# Editing a minibinder against a DUF1905 domain

The binder covers a patch of β-strands rich in aromatic side chains and bordered by loops, some of which carry charged residues. This surface belongs to a DUF1905 domain-containing protein from Caulobacteraceae. Every structure and outcome here comes from computation, not measurement.

Target sequence: MRYDFEAEIWRSSGASGWFFATLPIEVAEGLRALHGPRAGFGSLRVRAHLAGVNWDTSVFPDARSGSFLLPLKAQVRERTGVTAGDRAAIRIDLAI

Starting binder, 69 residues: MKKRSKEETLKLAEEISKRFDEALEKYKDDPKELAKAEYYSAALTVQVLNTKANGKLQVDLERIQAFLN

The two are predicted to dock like this:
Amino acid sequence: MRYDFEAEIWRSSGASGWFFATLPIEVAEGLRALHGPRAGFGSLRVRAHLAGVNWDTSVFPDARSGSFLLPLKAQVRERTGVTAGDRAAIRIDLAI
Amino acid sequence: MKKRSKEETLKLAEEISKRFDEALEKYKDDPKELAKAEYYSAALTVQVLNTKANGKLQVDLERIQAFLN
């Protein structure tokens, strides 16, 4: 199952300072419909695509938005040049 | 059981986050270990965000610490 969307990239406060994209709520609803509660921390394994870069990662449930957060690891940010405040076209494929 | 306070949990989570920063640098040339460290570091960050948003404790510190130990 594939989801294409746009999201703003933001950086969390705190020690690690992770960068995230918040999935639109309709995408999150689709993910929940296909996958019940599972895996550690409620995470779902996905393949992500952004600006020509693909990587395997997990999305994590976010209590604030009711959606999932996609973490953007340093290697992806370095290869793509994205940063906090950018809007990006993102694709998520479920790893089945 | 006497519950760990939200402040105590967030303080411990911040300390653990610093250990993950070290692990990410340590494993920068080991793709398998780097991926594990990235997963748990991101998970901890999201758990902290959820705890701050809810006012309820949602951090699974035992699972996260088991990876580091």
């Amino acid at each position: 199952m594939r989801y294409d969307f746009e999201a703003e990239i933001w950086r969390s406060s705190g020690a690690s300072g992770w960068f995230f994209a918040t999935l639109p709520i309709e995408v999150a609803e689709g993910l929940r419909a296909l996958h019940g509660p599972r895996a550690g921390f409620g995470s779902l394994r996905v393949r992500a695509h952004l600006a020509g870069v693909n990587w395997d990662t997990s999305v994590f449930p976010d209590a604030r938005s009711g959606s999932f957060l996609l973490p953007l690891k340093a290697q992806v940010r370095e290869r793509t040049g994205v940063t906090a405040g950018d809007r990006a076209a993102i694709r998520i494929d479920l790893a089945i | 059981m006497k519950k760990r306070s939200k402040e105590e949990t967030l303080k411990l989570a911040e300390e653990i986050s610093k250990r993950f920063d070290e692990a990410l640098e340590k494993y920068k040339d080991d793709p398998k270990e780097l991926a594990k460290a990235e997963y748990y570091s991101a998970a901890l960050t999201v758990q902290v965000l959820n705890t701050k948003a809810n006012g309820k404790l949602q951090v699974d510190l035992e699972r996260i610490q088991a990876f580091l130990n």

The binder's second helix lies across target Trp18, Phe20 and Phe60. Its first helix meets the target loop carrying Ala15 and Ser16, while its second and third helices gather around target Phe41. Each step edits the incumbent, the best design so far.

## Step 1: N50V

Binder Asn50, in helix 2, hydrogen-bonds to the backbone of target Pro61 and Ala63 and rests against Ala63. The N50V variant is predicted to perform on par with the incumbent, which stays.

Valine only grazes target Asp62, Ala63 and Arg64. Its side chain cannot form hydrogen bonds, so the original bonds may add little net stability.

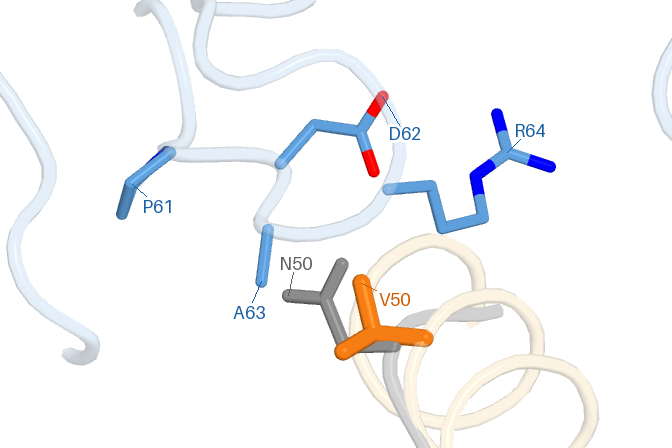
N50V near target Pro61, Asp62, Ala63 and Arg64, with the old side chain gray, the new one orange and target residues blue. Dashes in these pictures mark polar contacts in a single prediction; the text goes by what most predictions agree on, which may be fewer bonds.

## Step 2: S41T and I64M

Binder Ser41, in helix 2, sits against target Trp18 and hydrogen-bonds to it, while Ile64 in helix 3 contacts target Phe41. According to the structural model, S41T with I64M greatly decreases binding, and both are dropped.

The variant has no reliable placement on the target. Threonine's extra methyl or methionine's flexibility could disturb the fit, but the two cannot be separated.

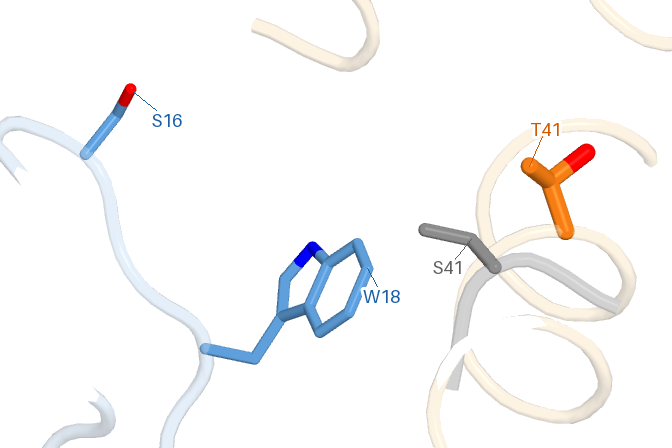
S41T beside target Ser16 and Trp18.

## Step 3: E38H and Y40I

In binder helix 2, Glu38 lies against target Trp18 and Lys73, and Tyr40 against target Phe41. For E38H with Y40I, predicted binding shows a large loss relative to the incumbent.

No dependable complex emerges, and neither edit is kept. Losing an acid beside a lysine or a ring beside a phenylalanine could each contribute.

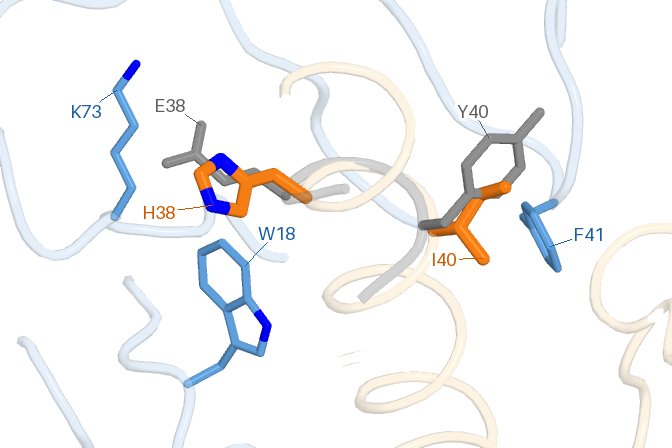
E38H and Y40I with target Trp18, Phe41 and Lys73.

## Step 4: N54K and R63V

Binder loop residue Asn54 brushes target Ala63, and Arg63 in binder helix 3 leans on target Phe41. Together, N54K and R63V are computed to be affinity-neutral, so the incumbent stands.

Lysine settles against target Ala63, while the short valine hardly reaches Phe41. The changes may offset each other, or both contacts may matter little.

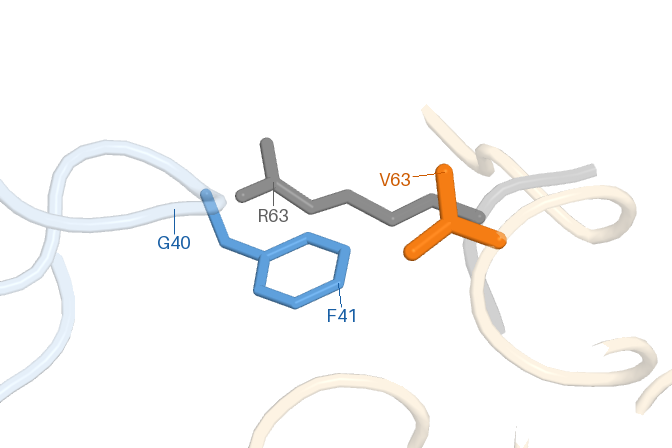
R63V near target Gly40 and Phe41.

## Step 5: D60V

Asp60, in a binder loop, touches target Phe41. The D60V variant is predicted to perform worse than the incumbent and is set aside.

Valine keeps that contact. Binder Thr45 gains a hydrogen bond to target Ser16, and binder Asn50 trades its bond to the backbone of target Pro61 for one to that of Arg64. These remote changes suggest that the binder sits differently, perhaps because aspartate helps shape the loop.

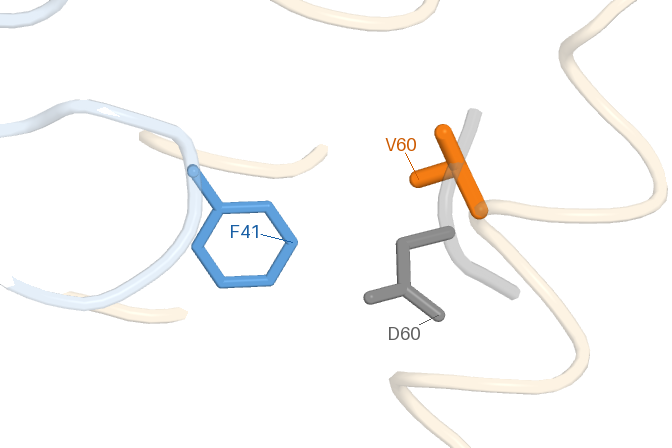
D60V beside target Phe41.

## Step 6: Y39F

Binder Tyr39, in helix 2, nestles against target Phe41, Ser58 and Phe60 and hydrogen-bonds to Ser43 and the Gly40 backbone. In the model, Y39F increases binding, and the variant becomes the incumbent.

Phenylalanine gives up both hydrogen bonds, retains the ring contacts and also lies against target Ala39 and Gly40. The site probably prefers a nonpolar ring: the hydroxyl's bonds may not repay the cost of removing it from water.

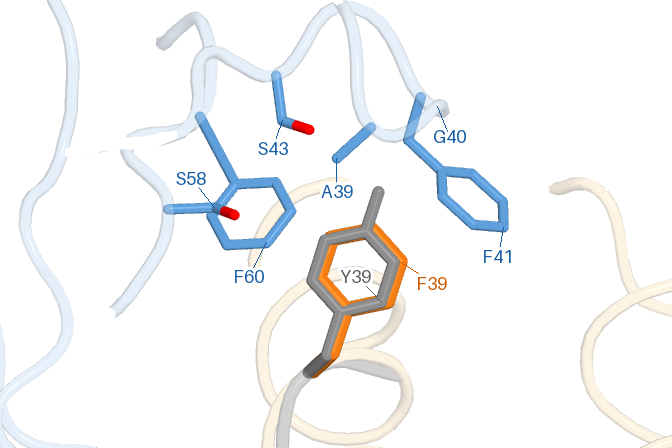
Y39F among target Ala39, Gly40, Phe41, Ser43, Ser58 and Phe60.

## Step 7: K52L

Binder Lys52, late in helix 2, makes no lasting contact with the target. For K52L, the computed result is a large loss of binding, so lysine stays.

The variant cannot be placed with confidence, and the contacts do not explain why. An effect on the binder's own fold is possible.

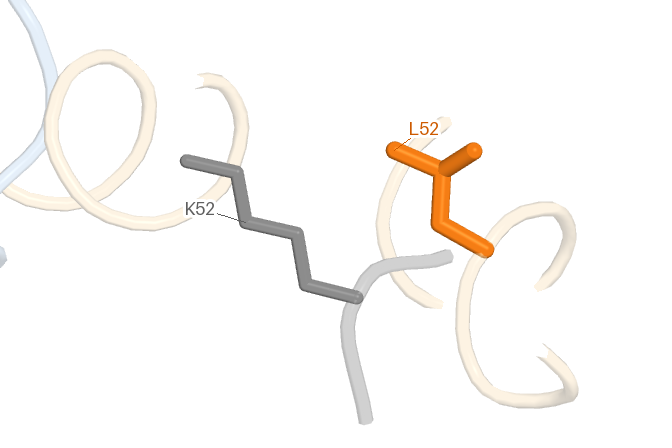
K52L overlaid on the earlier design's pose, with no target residue near enough to draw.

## Step 8: D21Q

In the incumbent, binder Asp21 of helix 1 only skims target Ala15 and Ser16. D21Q is predicted to be an affinity-neutral change and is not carried forward.

Glutamine hydrogen-bonds to the backbone of target Ala15, and binder Ser17 comes against target Ala15 and Ser16. Such additions at the rim may be worth little because water competes for the same groups.

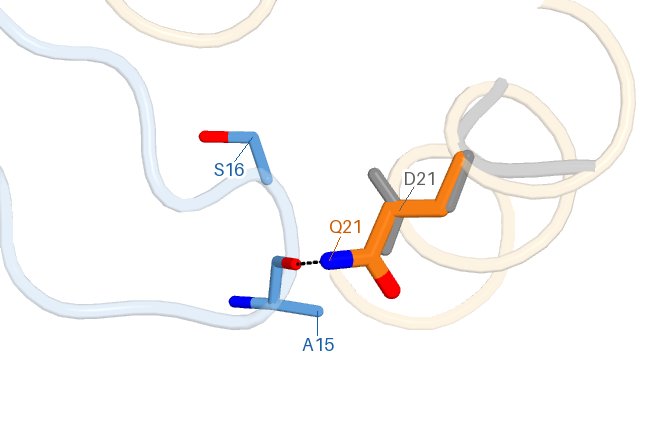
D21Q beside target Ala15 and Ser16.

## Step 9: I64F

Binder Ile64 meets target Phe41 from helix 3. Against the target, I64F is expected to perform far worse than the incumbent, and it is discarded.

No trustworthy binding arrangement is found. Both variants that replace this isoleucine fare badly, suggesting that its compact, branched shape matters, although only this one isolates the position.

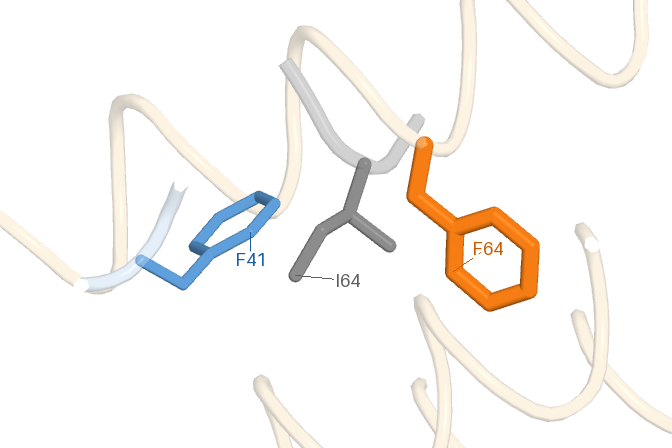
I64F overlaid on the earlier design's pose, beside target Phe41.

## Step 10: D21E and E38D

Binder Asp21 lightly touches target Ala15 and Ser16. Binder Glu38 contacts target Trp18 and Lys73, forming a salt bridge with the latter. According to the model, D21E with E38D sharply decreases binding, and neither is retained.

The complex is too uncertain to read. Both edits preserve charge, so length is the likely issue. Aspartate may fall short of target Lys73, though the paired edits leave this unproven.

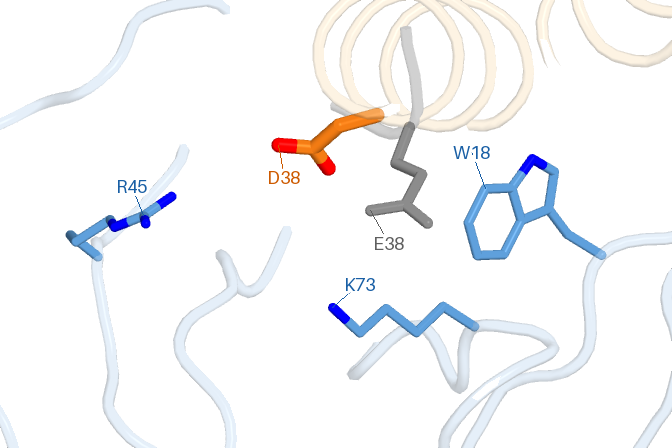
E38D overlaid on the earlier design's pose, with target Trp18, Arg45 and Lys73.

## Step 11: V46W

Binder Val46, in helix 2, sits on a hydrophobic cluster of target Phe20, Phe60 and Leu69. Modelled binding for V46W falls far below the incumbent's, and valine remains.

The variant finds no convincing seat. Tryptophan is probably too bulky for a space that valine already fills.

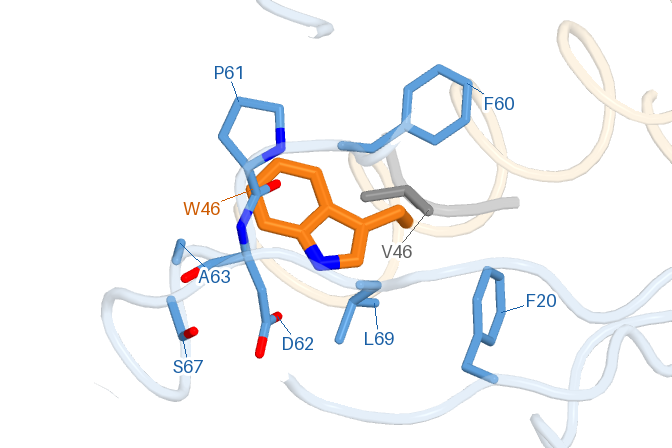
V46W overlaid on the earlier design's pose, near target residues including Phe20, Phe60 and Leu69.

## Step 12: D21H and A42F

Binder Asp21 grazes target Ala15 and Ser16, while Ala42 in helix 2 tucks against target Trp18, Phe60 and Pro71. D21H with A42F is predicted to be strongly affinity-reducing, and the incumbent is unchanged.

No reliable contacts can be assigned. A ring in alanine's tight space would plausibly push the helix away, but a contribution from histidine cannot be excluded.

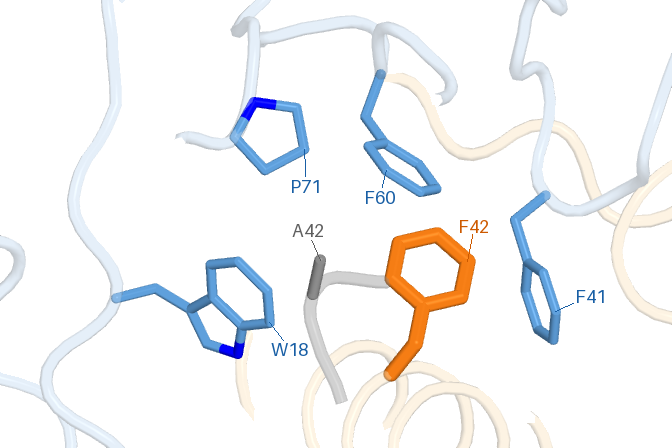
A42F overlaid on the earlier design's pose, among target Trp18, Phe41, Phe60 and Pro71.

## Step 13: L49R and G55P

Binder Leu49, in helix 2, contacts target Trp10, and Gly55 in the following loop has no persistent target partner. The variant with L49R and G55P is predicted to perform better than the incumbent, and both edits are carried forward.

Arginine keeps the contact with target Trp10 and reaches Asp62 and Arg64, forming a salt bridge with Asp62 despite the like charge of Arg64 nearby. Binder Asp21 gains a hydrogen bond to target Ser16, and binder Ala53 meets target Ala63. The salt bridge is a plausible cause, but proline, still away from the target, could help by stiffening the loop.

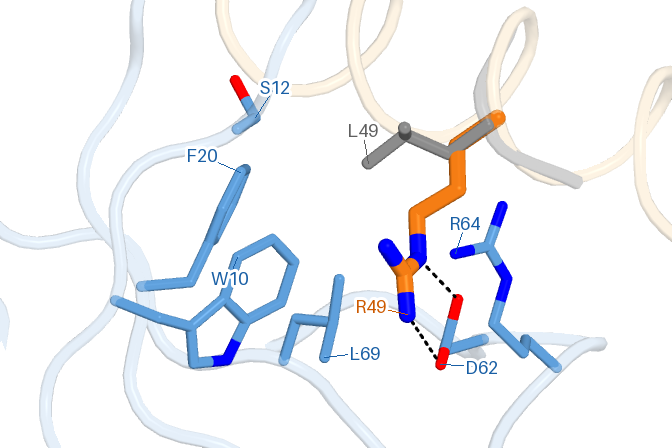
L49R with surrounding target residues, including Trp10, Asp62 and Arg64.

## Step 14: L57N

Leu57, in a binder loop, makes only glancing contact with target Ala63. The structural model indicates that L57N decreases binding, so leucine is kept.

Asparagine touches target Ala63 just as lightly, but binder Ala53 loses its contacts with target Ala63 and Arg64. Leucine may help support the end of helix 2 from within the binder.

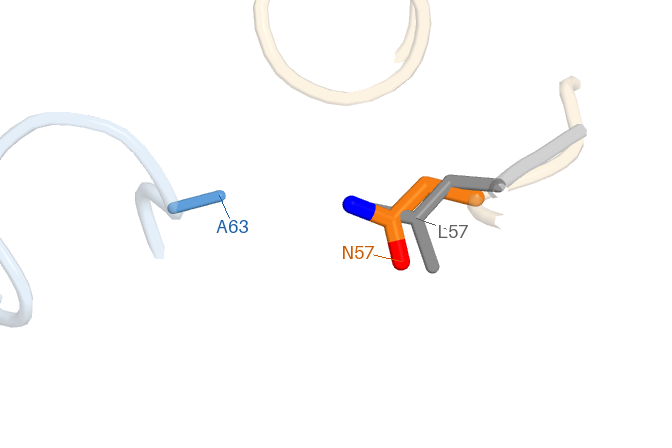
L57N near target Ala63.

## Step 15: R49H and N50R

Binder Arg49 spans target Trp10, Asp62 and Arg64, and binder Asn50 bonds to the backbone of target Pro61 and Ala63. For R49H with N50R, the predicted result is a large loss of binding, and both are dropped.

Histidine retains only Trp10, and the new arginine merely brushes Pro61. Hydrogen bonds appear from binder Thr45 and Lys52 to target Ser16 and Ser13, respectively, while binder Asp21, Glu38 and Ala53 lose contacts. Removing the salt bridge and backbone bonds together probably loosens this end of the helix.

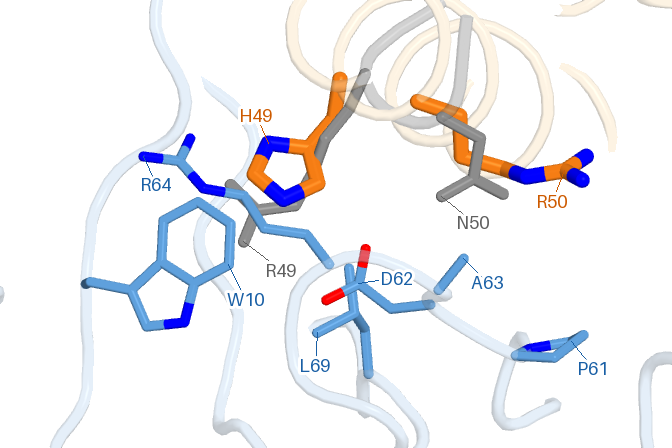
R49H and N50R with target Trp10, Pro61, Asp62, Ala63, Arg64 and Leu69.

## Step 16: R49K and R63K

Binder Arg49 pairs with target Asp62 and touches Trp10 and Arg64, while binder Arg63 rests on target Phe41. R49K with R63K is computed to reduce affinity greatly, so both arginines stay.

The lysines preserve the salt bridge and the contacts with target Trp10 and Phe41. However, position 49 loses target Arg64, and binder Ala53 loses target Ala63. Charge alone seems insufficient: arginine's broad, flat guanidinium group may matter at one or both sites.

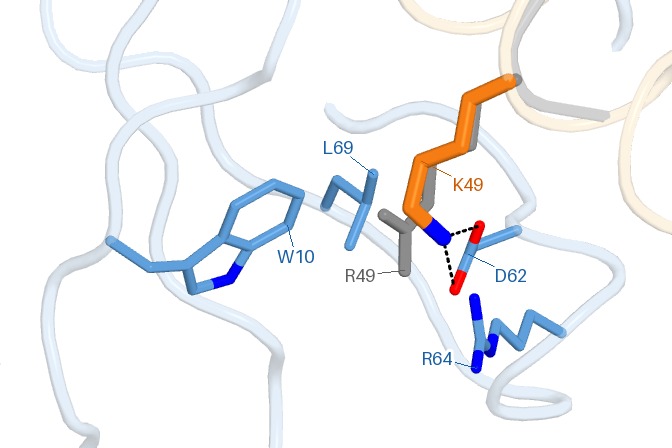
R49K among target Trp10, Asp62, Arg64 and Leu69.

## Step 17: Q47Y

Binder Gln47, in helix 2, lies against target Phe41. The Q47Y variant is predicted to perform far worse than the incumbent and is not adopted.

Tyrosine scarcely meets target Phe41, and binder Arg63 loses its own contact with that ring. Binder Ala53 parts from target Ala63 and Arg64, though binder Ser17 gains a hydrogen bond to target Ser16. The added bulk may disrupt the packing around Phe41.

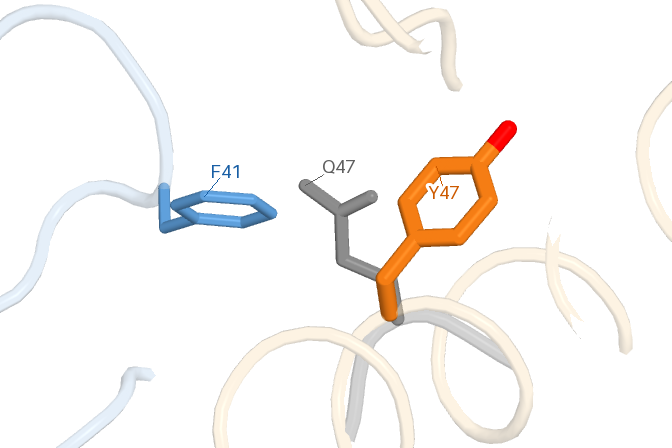
Q47Y beside target Phe41.

## Step 18: Q47G

The same binder Gln47, in contact with target Phe41, now loses its side chain. According to the model, Q47G increases binding, and the variant becomes the incumbent.

Glycine makes no sustained target contact, and binder Ala53 again leaves target Ala63 and Arg64, so the contacts do not explain the gain. Relief of crowding near Phe41 would fit both this result and that of tyrosine, even though glycine usually destabilizes helices.

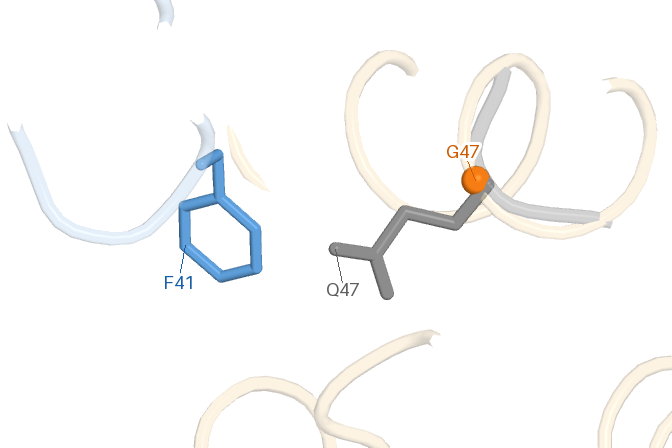
Q47G beside target Phe41.

## The final design

The best design overall carries Y39F, Q47G, L49R and G55P. It is predicted to bind far better than the start, and its interface is modelled with confidence.

Final sequence: MKKRSKEETLKLAEEISKRFDEALEKYKDDPKELAKAEFYSAALTVGVRNTKANPKLQVDLERIQAFLN

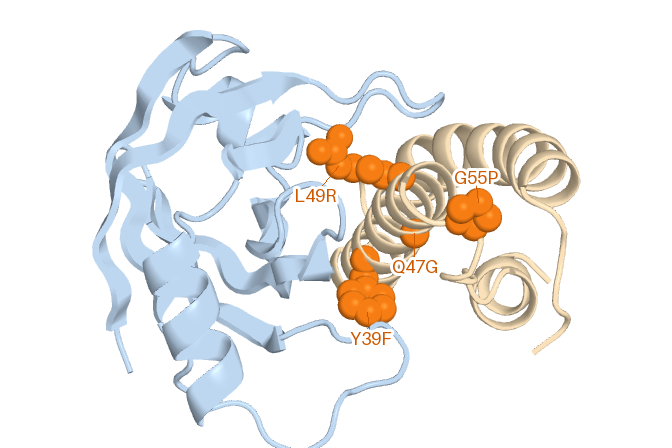
The whole final complex, with the target pale blue, the binder pale orange and the side chains that differ from the start as orange spheres.

## What this target wants from a binder

The predictions favor a helix that presents small side chains to the target's aromatic strands. Binder Ser41, Ala42, Ala43, Thr45 and Val46 together cover target Trp18, Phe20 and Phe60. A large ring is disfavored at binder position 46, and probably at 42.

Around target Phe41, they favor phenylalanine over tyrosine at binder position 39, isoleucine at 64, aspartate over valine at 60, and glycine over glutamine or tyrosine at 47. Binder Tyr40 and Arg63 complete this cluster.

Toward the ends of helix 2, the favored designs use long charged side chains: binder Glu38 for target Lys73, and binder Arg49 for target Asp62 and Trp10, with Pro55 in the binder loop beyond. All three preferences rest on paired edits, so their individual weights are uncertain.

The predictions argue against adding bulk to the close-packed center, treating like-charged residues as interchangeable, or assuming that binder Lys52 and Leu57 are free to change because they make little or no target contact. They reward fit more consistently than extra hydrogen bonds.